# Substitutions in a minibinder against a DUF4304 domain-containing protein

The target is a DUF4304 domain-containing protein from the Sinorhizobium/Ensifer group.

Target sequence: MSSNNPIVDAVADSLKPHGFRKNARSWYLESPETILIVNVQKSQFGNQFYLNCSVVFRSISTVARPKEYHGDIRFRLESVLSPSEAELCVKLLNLENELFSDEERQAKFAGLFARALPLLFRCRTEAGAAEALFCKALPDWMLNRAGAELLHRAATCSPT

Starting binder sequence: MQVDLNEALKNQKHKKKFLKILKKLKKKYGKEHKELFDELIKIVEEAIKKPEEKDYYEKLKNALEKAEDVPVLGYPPGPGGVSFQVVEE

Here is the predicted structure of the unmutated complex.
Amino acid sequence: MSSNNPIVDAVADSLKPHGFRKNARSWYLESPETILIVNVQKSQFGNQFYLNCSVVFRSISTVARPKEYHGDIRFRLESVLSPSEAELCVKLLNLENELFSDEERQAKFAGLFARALPLLFRCRTEAGAAEALFCKALPDWMLNRAGAELLHRAATCSPT
Amino acid sequence: MQVDLNEALKNQKHKKKFLKILKKLKKKYGKEHKELFDELIKIVEEAIKKPEEKDYYEKLKNALEKAEDVPVLGYPPGPGGVSFQVVEE
Repeated sequence: MSSNNPIVDAVADSLKPHGFRKNARSWYLESPETILIVNVQKSQFGNQFYLNCSVVFRSISTVARPKEYHGDIRFRLESVLSPSEAELCVKLLNLENELFSDEERQAKFAGLFARALPLLFRCRTEAGAAEALFCKALPDWMLNRAGAELLHRAATCSPT
Repeated sequence: MQVDLNEALKNQKHKKKFLKILKKLKKKYGKEHKELFDELIKIVEEAIKKPEEKDYYEKLKNALEKAEDVPVLGYPPGPGGVSFQVVEE
């Protein structure tokens, strides 16, 4: 069932095949160690939107029903894209322009999520997130203090 | 609620709207967080009065990072910049 927002519809189409479940403007994928969250945020200043991605580590979470801002890893989708893909992402997240049909928007978001989702999926486990941090696929600035401490402990105990 | 700081500081119209948002939040949270909201409001008022200055983003970021126990969080740095975020209980 489509919404009145083509961005929300395109994000839903990209995430549903991976098992994400929608609640309002957020999509959740629950795993034994983590909750992955993708959120569509509307700008306070216009018809521009943001895609917020986060990972909540269950082992250190103090919140029973986390939202995207409770994530221990937090980043905007374009932060893990190439410069040209990031520029496209920002344009796709804007409803003030008339650059894209709904079909074009859906197809292009599918491509951007195909580029970005692998990092989120690596972070479904503490070991995967620690490996990503070690190899610099997950930059330090995306982590809060608790997340950084958790992953540094996991990295020192992980044989590879 | 999230407010992107780069977008909030983009032009005078956005700055004035951000100022209105901050004043509403101060009314709701100001008893416990008066110093934070007073500082944020002062920075935005100065950004409206002296738009040629370029340090307001960093001043807002620093003020938010010093806050310890507030319902407002900055979004981590990245291509989208720091966001002013209200966390409601």

All structures and changes in binding described here are computed predictions, not measurements.

## Tyrosine 75 to methionine and proline 77 to valine

Both substitutions lie in the binder's second strand, where Tyr75 rests against target Arg74 and Pro77 grazes target Trp141. Predicted affinity turns out higher, and this candidate becomes the parent sequence. Met75 contacts target Tyr69 as well as Arg74, and Val77 meets target Arg76, although binder Ser83 loses its hydrogen bond to that arginine. Added nonpolar contact may explain the gain, which cannot be assigned to either substitution alone.

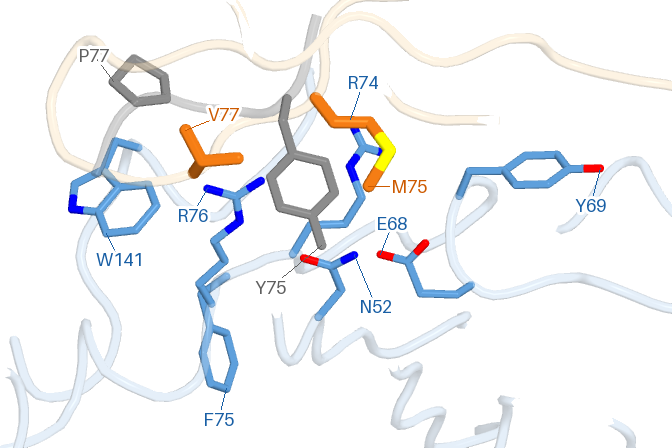
Tyrosine 75 to methionine and proline 77 to valine near target Tyr69, Arg74, Arg76 and Trp141, with old side chains gray, new ones orange and target residues blue. In every panel, a dashed line is a polar contact in that particular model; the discussion ignores those that don't recur across predictions.

## Valine 77 to tryptophan and glutamate 88 to isoleucine

Binder Val77 lies against target Arg76, while Glu88, in a loop, only brushes target Tyr69. Following these substitutions, the binder is predicted to bind about as strongly as before, and the parent sequence is kept. Trp77 leans on target Arg74 instead, and Ile88 makes no lasting contact. Binder Gln85 trades contact with target Tyr69 for a hydrogen bond to Gln41, so gains and losses may cancel.

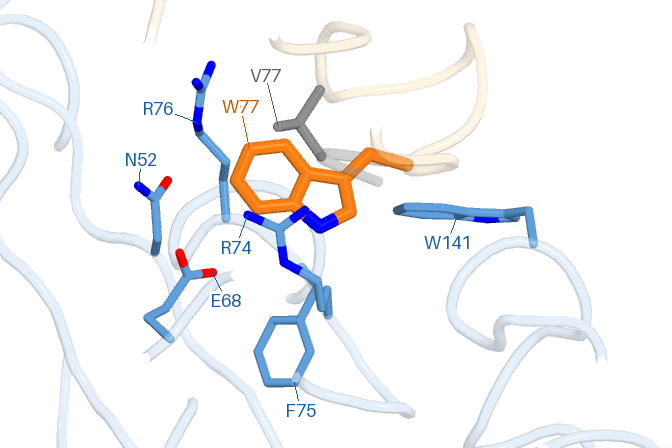
Valine 77 to tryptophan near target Arg74, Arg76 and Trp141, with the old binder laid onto the new pose.

## Glutamate 7 to phenylalanine

Glu7, in the binder's first helix, hydrogen-bonds to target Ser43 and Tyr50 and touches Phe45. Predicted affinity declines from that of the parent sequence, which is retained. Phe7 still touches target Phe45 but cannot form either hydrogen bond, and binder Asp4 loses its contact with target Tyr50 and its salt bridge to Arg76. New hydrogen bonds from the binder's first two residues apparently do not compensate.

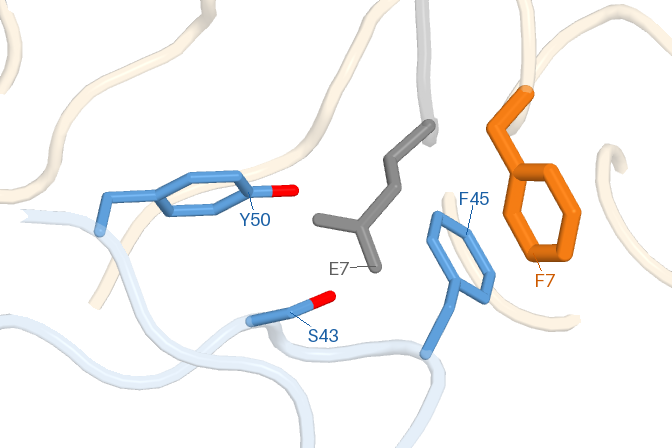
Glutamate 7 to phenylalanine beside target Ser43, Phe45 and Tyr50.

## Histidine 14 to leucine and methionine 75 to glutamate

His14, in the binder's second helix, sits against target Phe45, and Met75 against target Tyr69 and Arg74. This candidate is predicted to bind more loosely than the parent sequence and is set aside. Leu14 keeps the Phe45 contact, while Glu75 exchanges methionine's packing for a salt bridge to Arg74. An exposed ion pair may be worth less than the packing it replaces, though the leucine could also contribute.

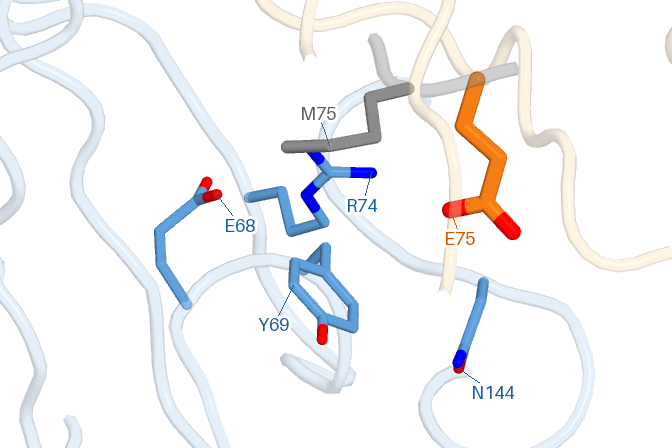
Methionine 75 to glutamate near target Tyr69 and Arg74.

## Alanine 8 to proline and proline 76 to glutamate

Ala8, in the binder's first helix, contacts target Phe45, and Pro76, in its second strand, skims target Arg74 and Trp141. With both substitutions in place, the binder falls far below the parent sequence in predicted binding and is dropped. The complex cannot be modelled reliably, so the new contacts are unknown. Proline may disrupt the helix, or glutamate may suit its surroundings poorly.

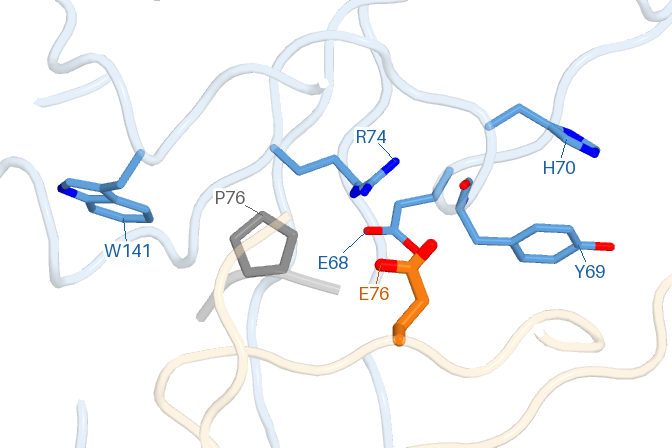
Proline 76 to glutamate near target Arg74 and Trp141, with the variant laid onto the earlier design's pose.

## Alanine 8 to glycine and isoleucine 21 to valine

Binder Ala8 touches target Phe45, and Ile21, in the second helix, touches target Gln44. Predicted affinity comes out lower, so the parent sequence stands. Both shortened residues now scarcely reach their partners, although binder Phe18 gains contact with Phe45. Thinner packing around this target loop is a likely cause, and glycine may also destabilize the helix.

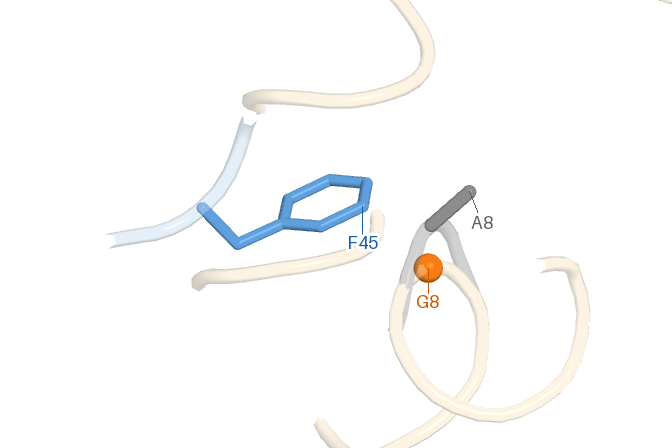
Alanine 8 to glycine beside target Phe45.

## Methionine 75 to phenylalanine and valine 82 to tyrosine

Binder Met75 contacts target Tyr69 and Arg74, whereas Val82, in the third strand, has no consistent target partner. Following these substitutions, the binder is expected to bind more strongly, and it becomes the parent sequence. Phe75 rests on Arg74, and Tyr82 also lacks a partner. Binder Gln2 switches a hydrogen bond from target Glu68 to Arg76, binder Phe18 gains contact with target Phe45, and binder Pro79 leaves target Trp141. An aromatic ring plausibly suits arginine's flat, charged end, but the tyrosine may help indirectly.

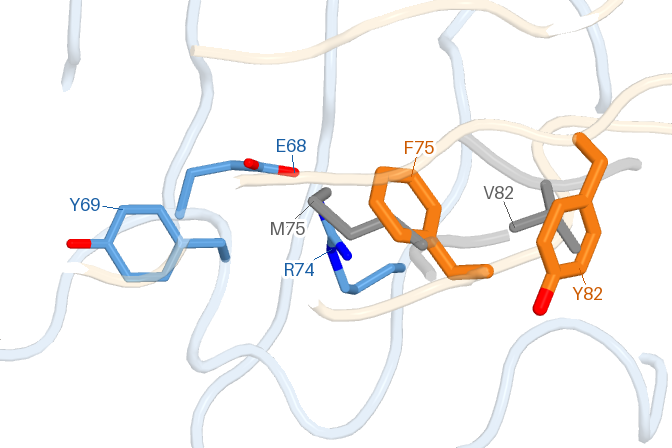
Methionine 75 to phenylalanine and valine 82 to tyrosine, with target Glu68, Tyr69 and Arg74.

## Lysine 17 to phenylalanine and phenylalanine 75 to glutamate

Lys17, in the binder's second helix, hydrogen-bonds to the backbone of target Gln44 and touches Phe45, while binder Phe75 lies on target Arg74. Predicted affinity declines sharply, and the parent sequence is kept. Phe17 contacts Gln44 and Phe45 without the hydrogen bond, and Glu75 again forms a salt bridge to Arg74. The lost bond and the lost aromatic packing may both matter.

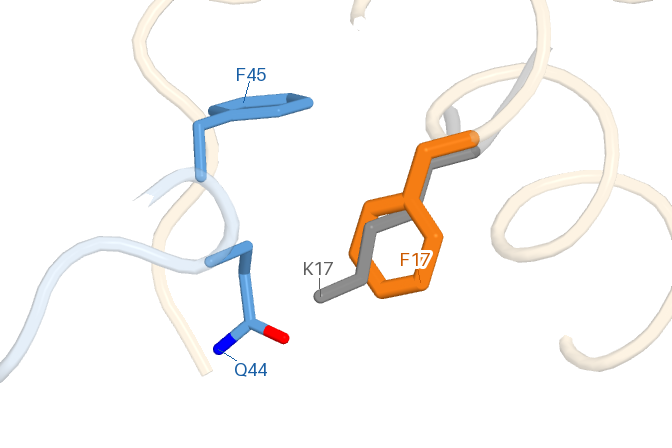
Lysine 17 to phenylalanine beside target Gln44 and Phe45.

## Phenylalanine 75 to lysine

Here the binder ring lying against target Arg74 is the only residue replaced. The candidate is predicted to bind less tightly than the parent sequence and is not carried forward. Lys75 only grazes target Arg74 and Asn144, and binder Pro76 loses contact with target Trp141. Binder Ser83 and Gln85 gain hydrogen bonds to target Arg76 and Arg74, respectively, but lost packing and like-charge repulsion probably outweigh them.

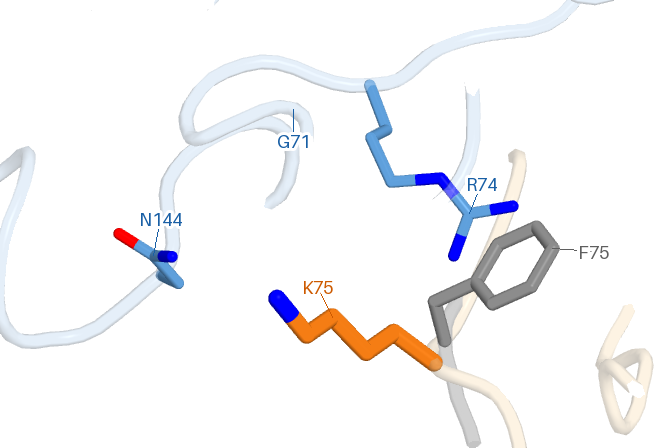
Phenylalanine 75 to lysine near target Arg74 and Asn144.

## Leucine 60 to alanine

Leu60, in the binder's third helix, makes no persistent contact with the target. With alanine in place, the binder outperforms the parent sequence in predicted binding and replaces it. Ala60 has no target partner either, while binder Ser83 gains a hydrogen bond to target Arg76 and binder Gln2 loses one. These contacts do not readily explain the gain, which may arise within the binder's fold.

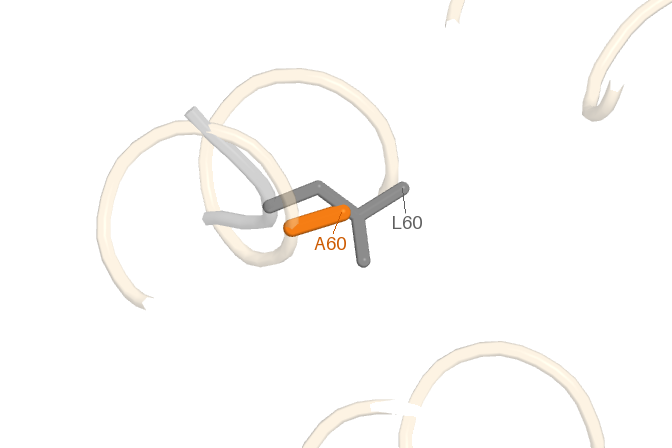
Leucine 60 to alanine, with no target residue close enough to be drawn.

## Histidine 14 to methionine and serine 83 to aspartate

Binder His14 touches target Phe45, and Ser83, in the third strand, hydrogen-bonds to target Arg76. Predicted affinity turns out far lower, and the parent sequence stays. Met14 keeps the Phe45 contact and Asp83 forms a salt bridge with Arg76, so the contacts leave the drop unexplained. Aspartate is generally unfavorable in strands, but either substitution could be responsible.

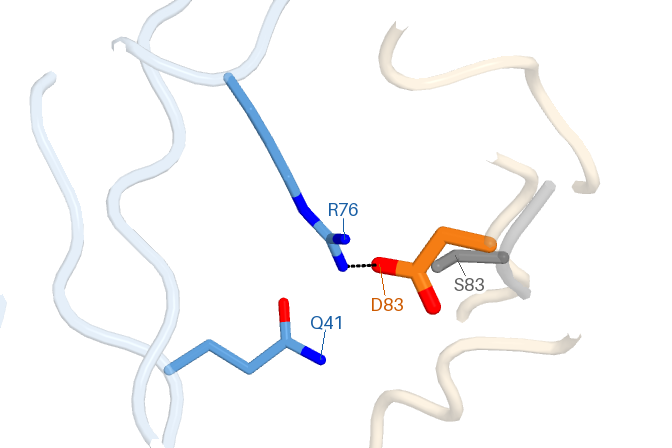
Serine 83 to aspartate near target Gln41 and Arg76.

## Proline 76 to tyrosine

In the parent sequence, binder Pro76 sits against target Trp141. Following the substitution, the binder is predicted to bind much more weakly and is rejected. Tyr76 contacts target Asn52, Arg74 and Phe75 instead, while its binder neighbors Phe75 and Val77 lose their packing against target Arg74 and Arg76. The bulky ring probably displaces the strand, a cost that a new hydrogen bond from binder Gln2 to target Asn52 does not offset.

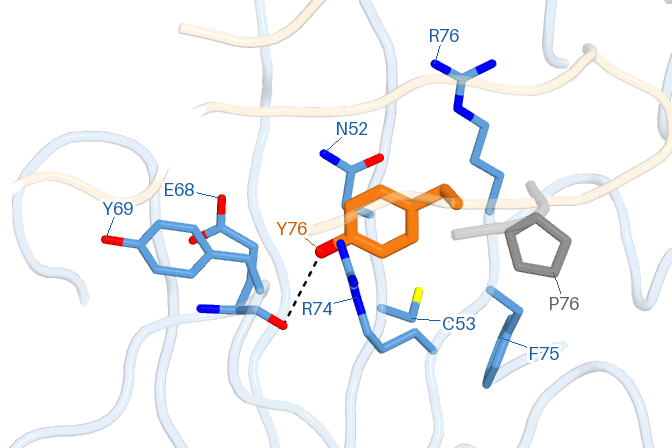
Proline 76 to tyrosine among target Asn52, Arg74, Phe75 and Arg76.

## Methionine 1 to asparagine and phenylalanine 75 to tyrosine

Met1, opening the binder's first strand, brushes target Gln44, and binder Phe75 contacts target Arg74. Predicted affinity declines relative to the parent sequence, which is retained. Asn1 touches target Gln41 and Gln44 only lightly, while Tyr75 keeps the Arg74 packing and adds a hydrogen bond. The contacts show no clear cause, though the hydroxyl may shed water at a cost its bond does not repay.

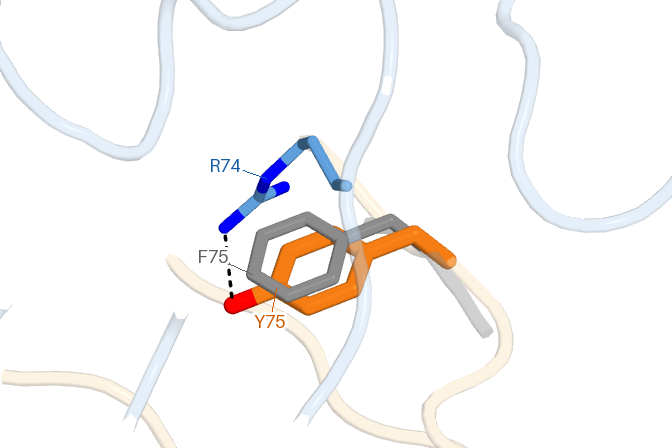
Phenylalanine 75 to tyrosine beside target Arg74.

## Phenylalanine 75 to asparagine

A small amide replaces the binder ring that covers target Arg74. The model indicates looser binding, leaving the parent sequence unchanged. Asn75 both touches and hydrogen-bonds to Arg74, but binder Ser83 loses its bond to target Arg76. Together with the other variants at position 75, this suggests that a broad nonpolar surface serves better here than a polar partner.

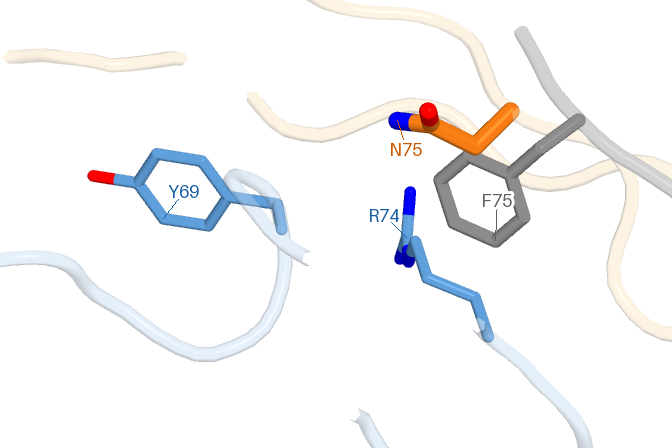
Phenylalanine 75 to asparagine near target Tyr69 and Arg74.

## Glutamine 2 to lysine and valine 77 to glycine

Gln2, in the binder's first strand, lies against target Gln41 and hydrogen-bonds to it through both backbone and side chain. Binder Val77 contacts target Arg76 and makes a backbone hydrogen bond to Ser79. With both substitutions in place, the binder underperforms the parent sequence in predicted binding and is set aside. Lys2 loses both bonds to Gln41, gaining hydrogen bonds to target Asn39 and Gln44 and a salt bridge to Glu68. Gly77 keeps the Ser79 bond but not the Arg76 packing. Either loss could outweigh the new contacts.

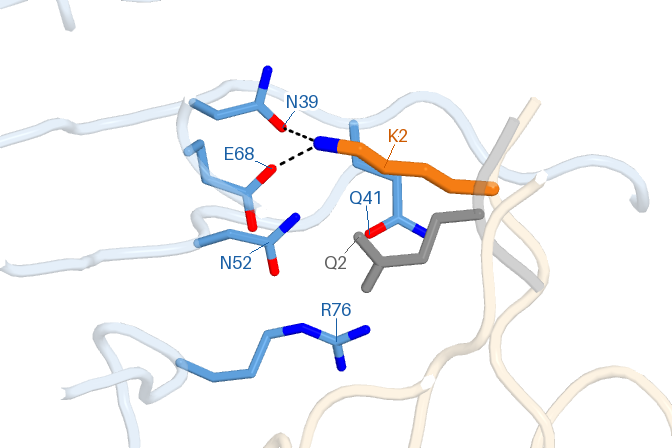
Glutamine 2 to lysine near target Asn39, Gln41 and Glu68.

## Glutamine 2 to leucine and histidine 14 to glutamine

Binder Gln2 is hydrogen-bonded to target Gln41, and binder His14 rests on target Phe45. Predicted affinity comes out lower, and the parent sequence is kept. Leu2 contacts target Gln41 and Tyr50 without hydrogen bonds, and Gln14 still touches Phe45. The lost bonds are a plausible cause, but a contribution from position 14 cannot be excluded.

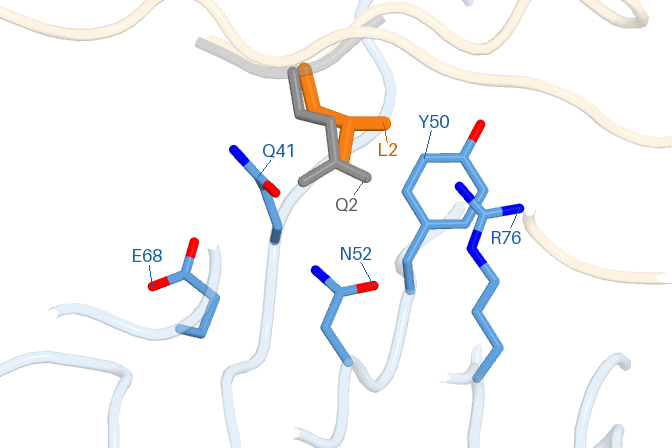
Glutamine 2 to leucine near target Gln41 and Tyr50.

## Final design and what the target favors

The best design carries leucine 60 to alanine, tyrosine 75 to phenylalanine, proline 77 to valine and valine 82 to tyrosine. It is predicted to bind far better than the starting binder, with a confidently modelled interface.

Final binder sequence: MQVDLNEALKNQKHKKKFLKILKKLKKKYGKEHKELFDELIKIVEEAIKKPEEKDYYEKAKNALEKAEDVPVLGFPVGPGGYSFQVVEE

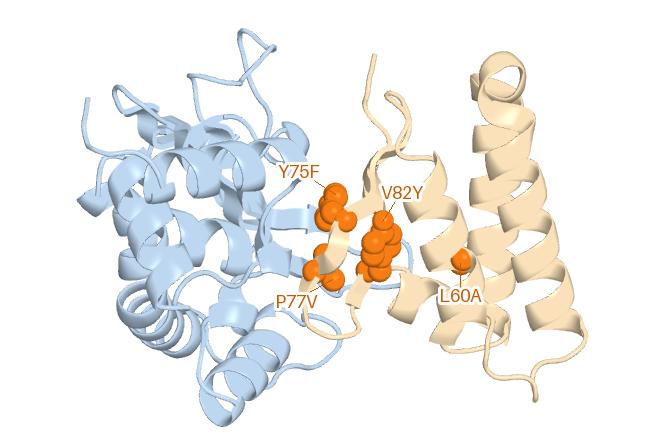
The final complex, with the target pale blue, the binder pale orange and side chains that differ from the start as orange spheres.

Around target Phe45, the predictions favor close packing by binder Val3, Ala8, His14 and Phe18, with Ile21 against target Gln44. They also favor keeping the nearby polar pairs: binder Gln2 with target Gln41, Asp4 with Arg76, Glu7 with Ser43 and Tyr50, and Lys17 with the Gln44 backbone.

Along the binder's second strand, they favor nonpolar side chains: Phe75 on target Arg74, compact Pro76 on Trp141 and Val77 on Arg76. Binder Ser83 adds a hydrogen bond to target Arg76, and Gln85 and Val87 cover target Tyr69. Away from the interface, alanine is preferred to leucine at binder position 60.

The predictions disfavor charged or polar residues at binder position 75, a bulky ring at 76 and loss of Glu7's hydrogen bonds. Paired substitutions suggest, less firmly, avoiding proline or glycine at position 8 and acidic residues introduced simply to pair with the target's arginines.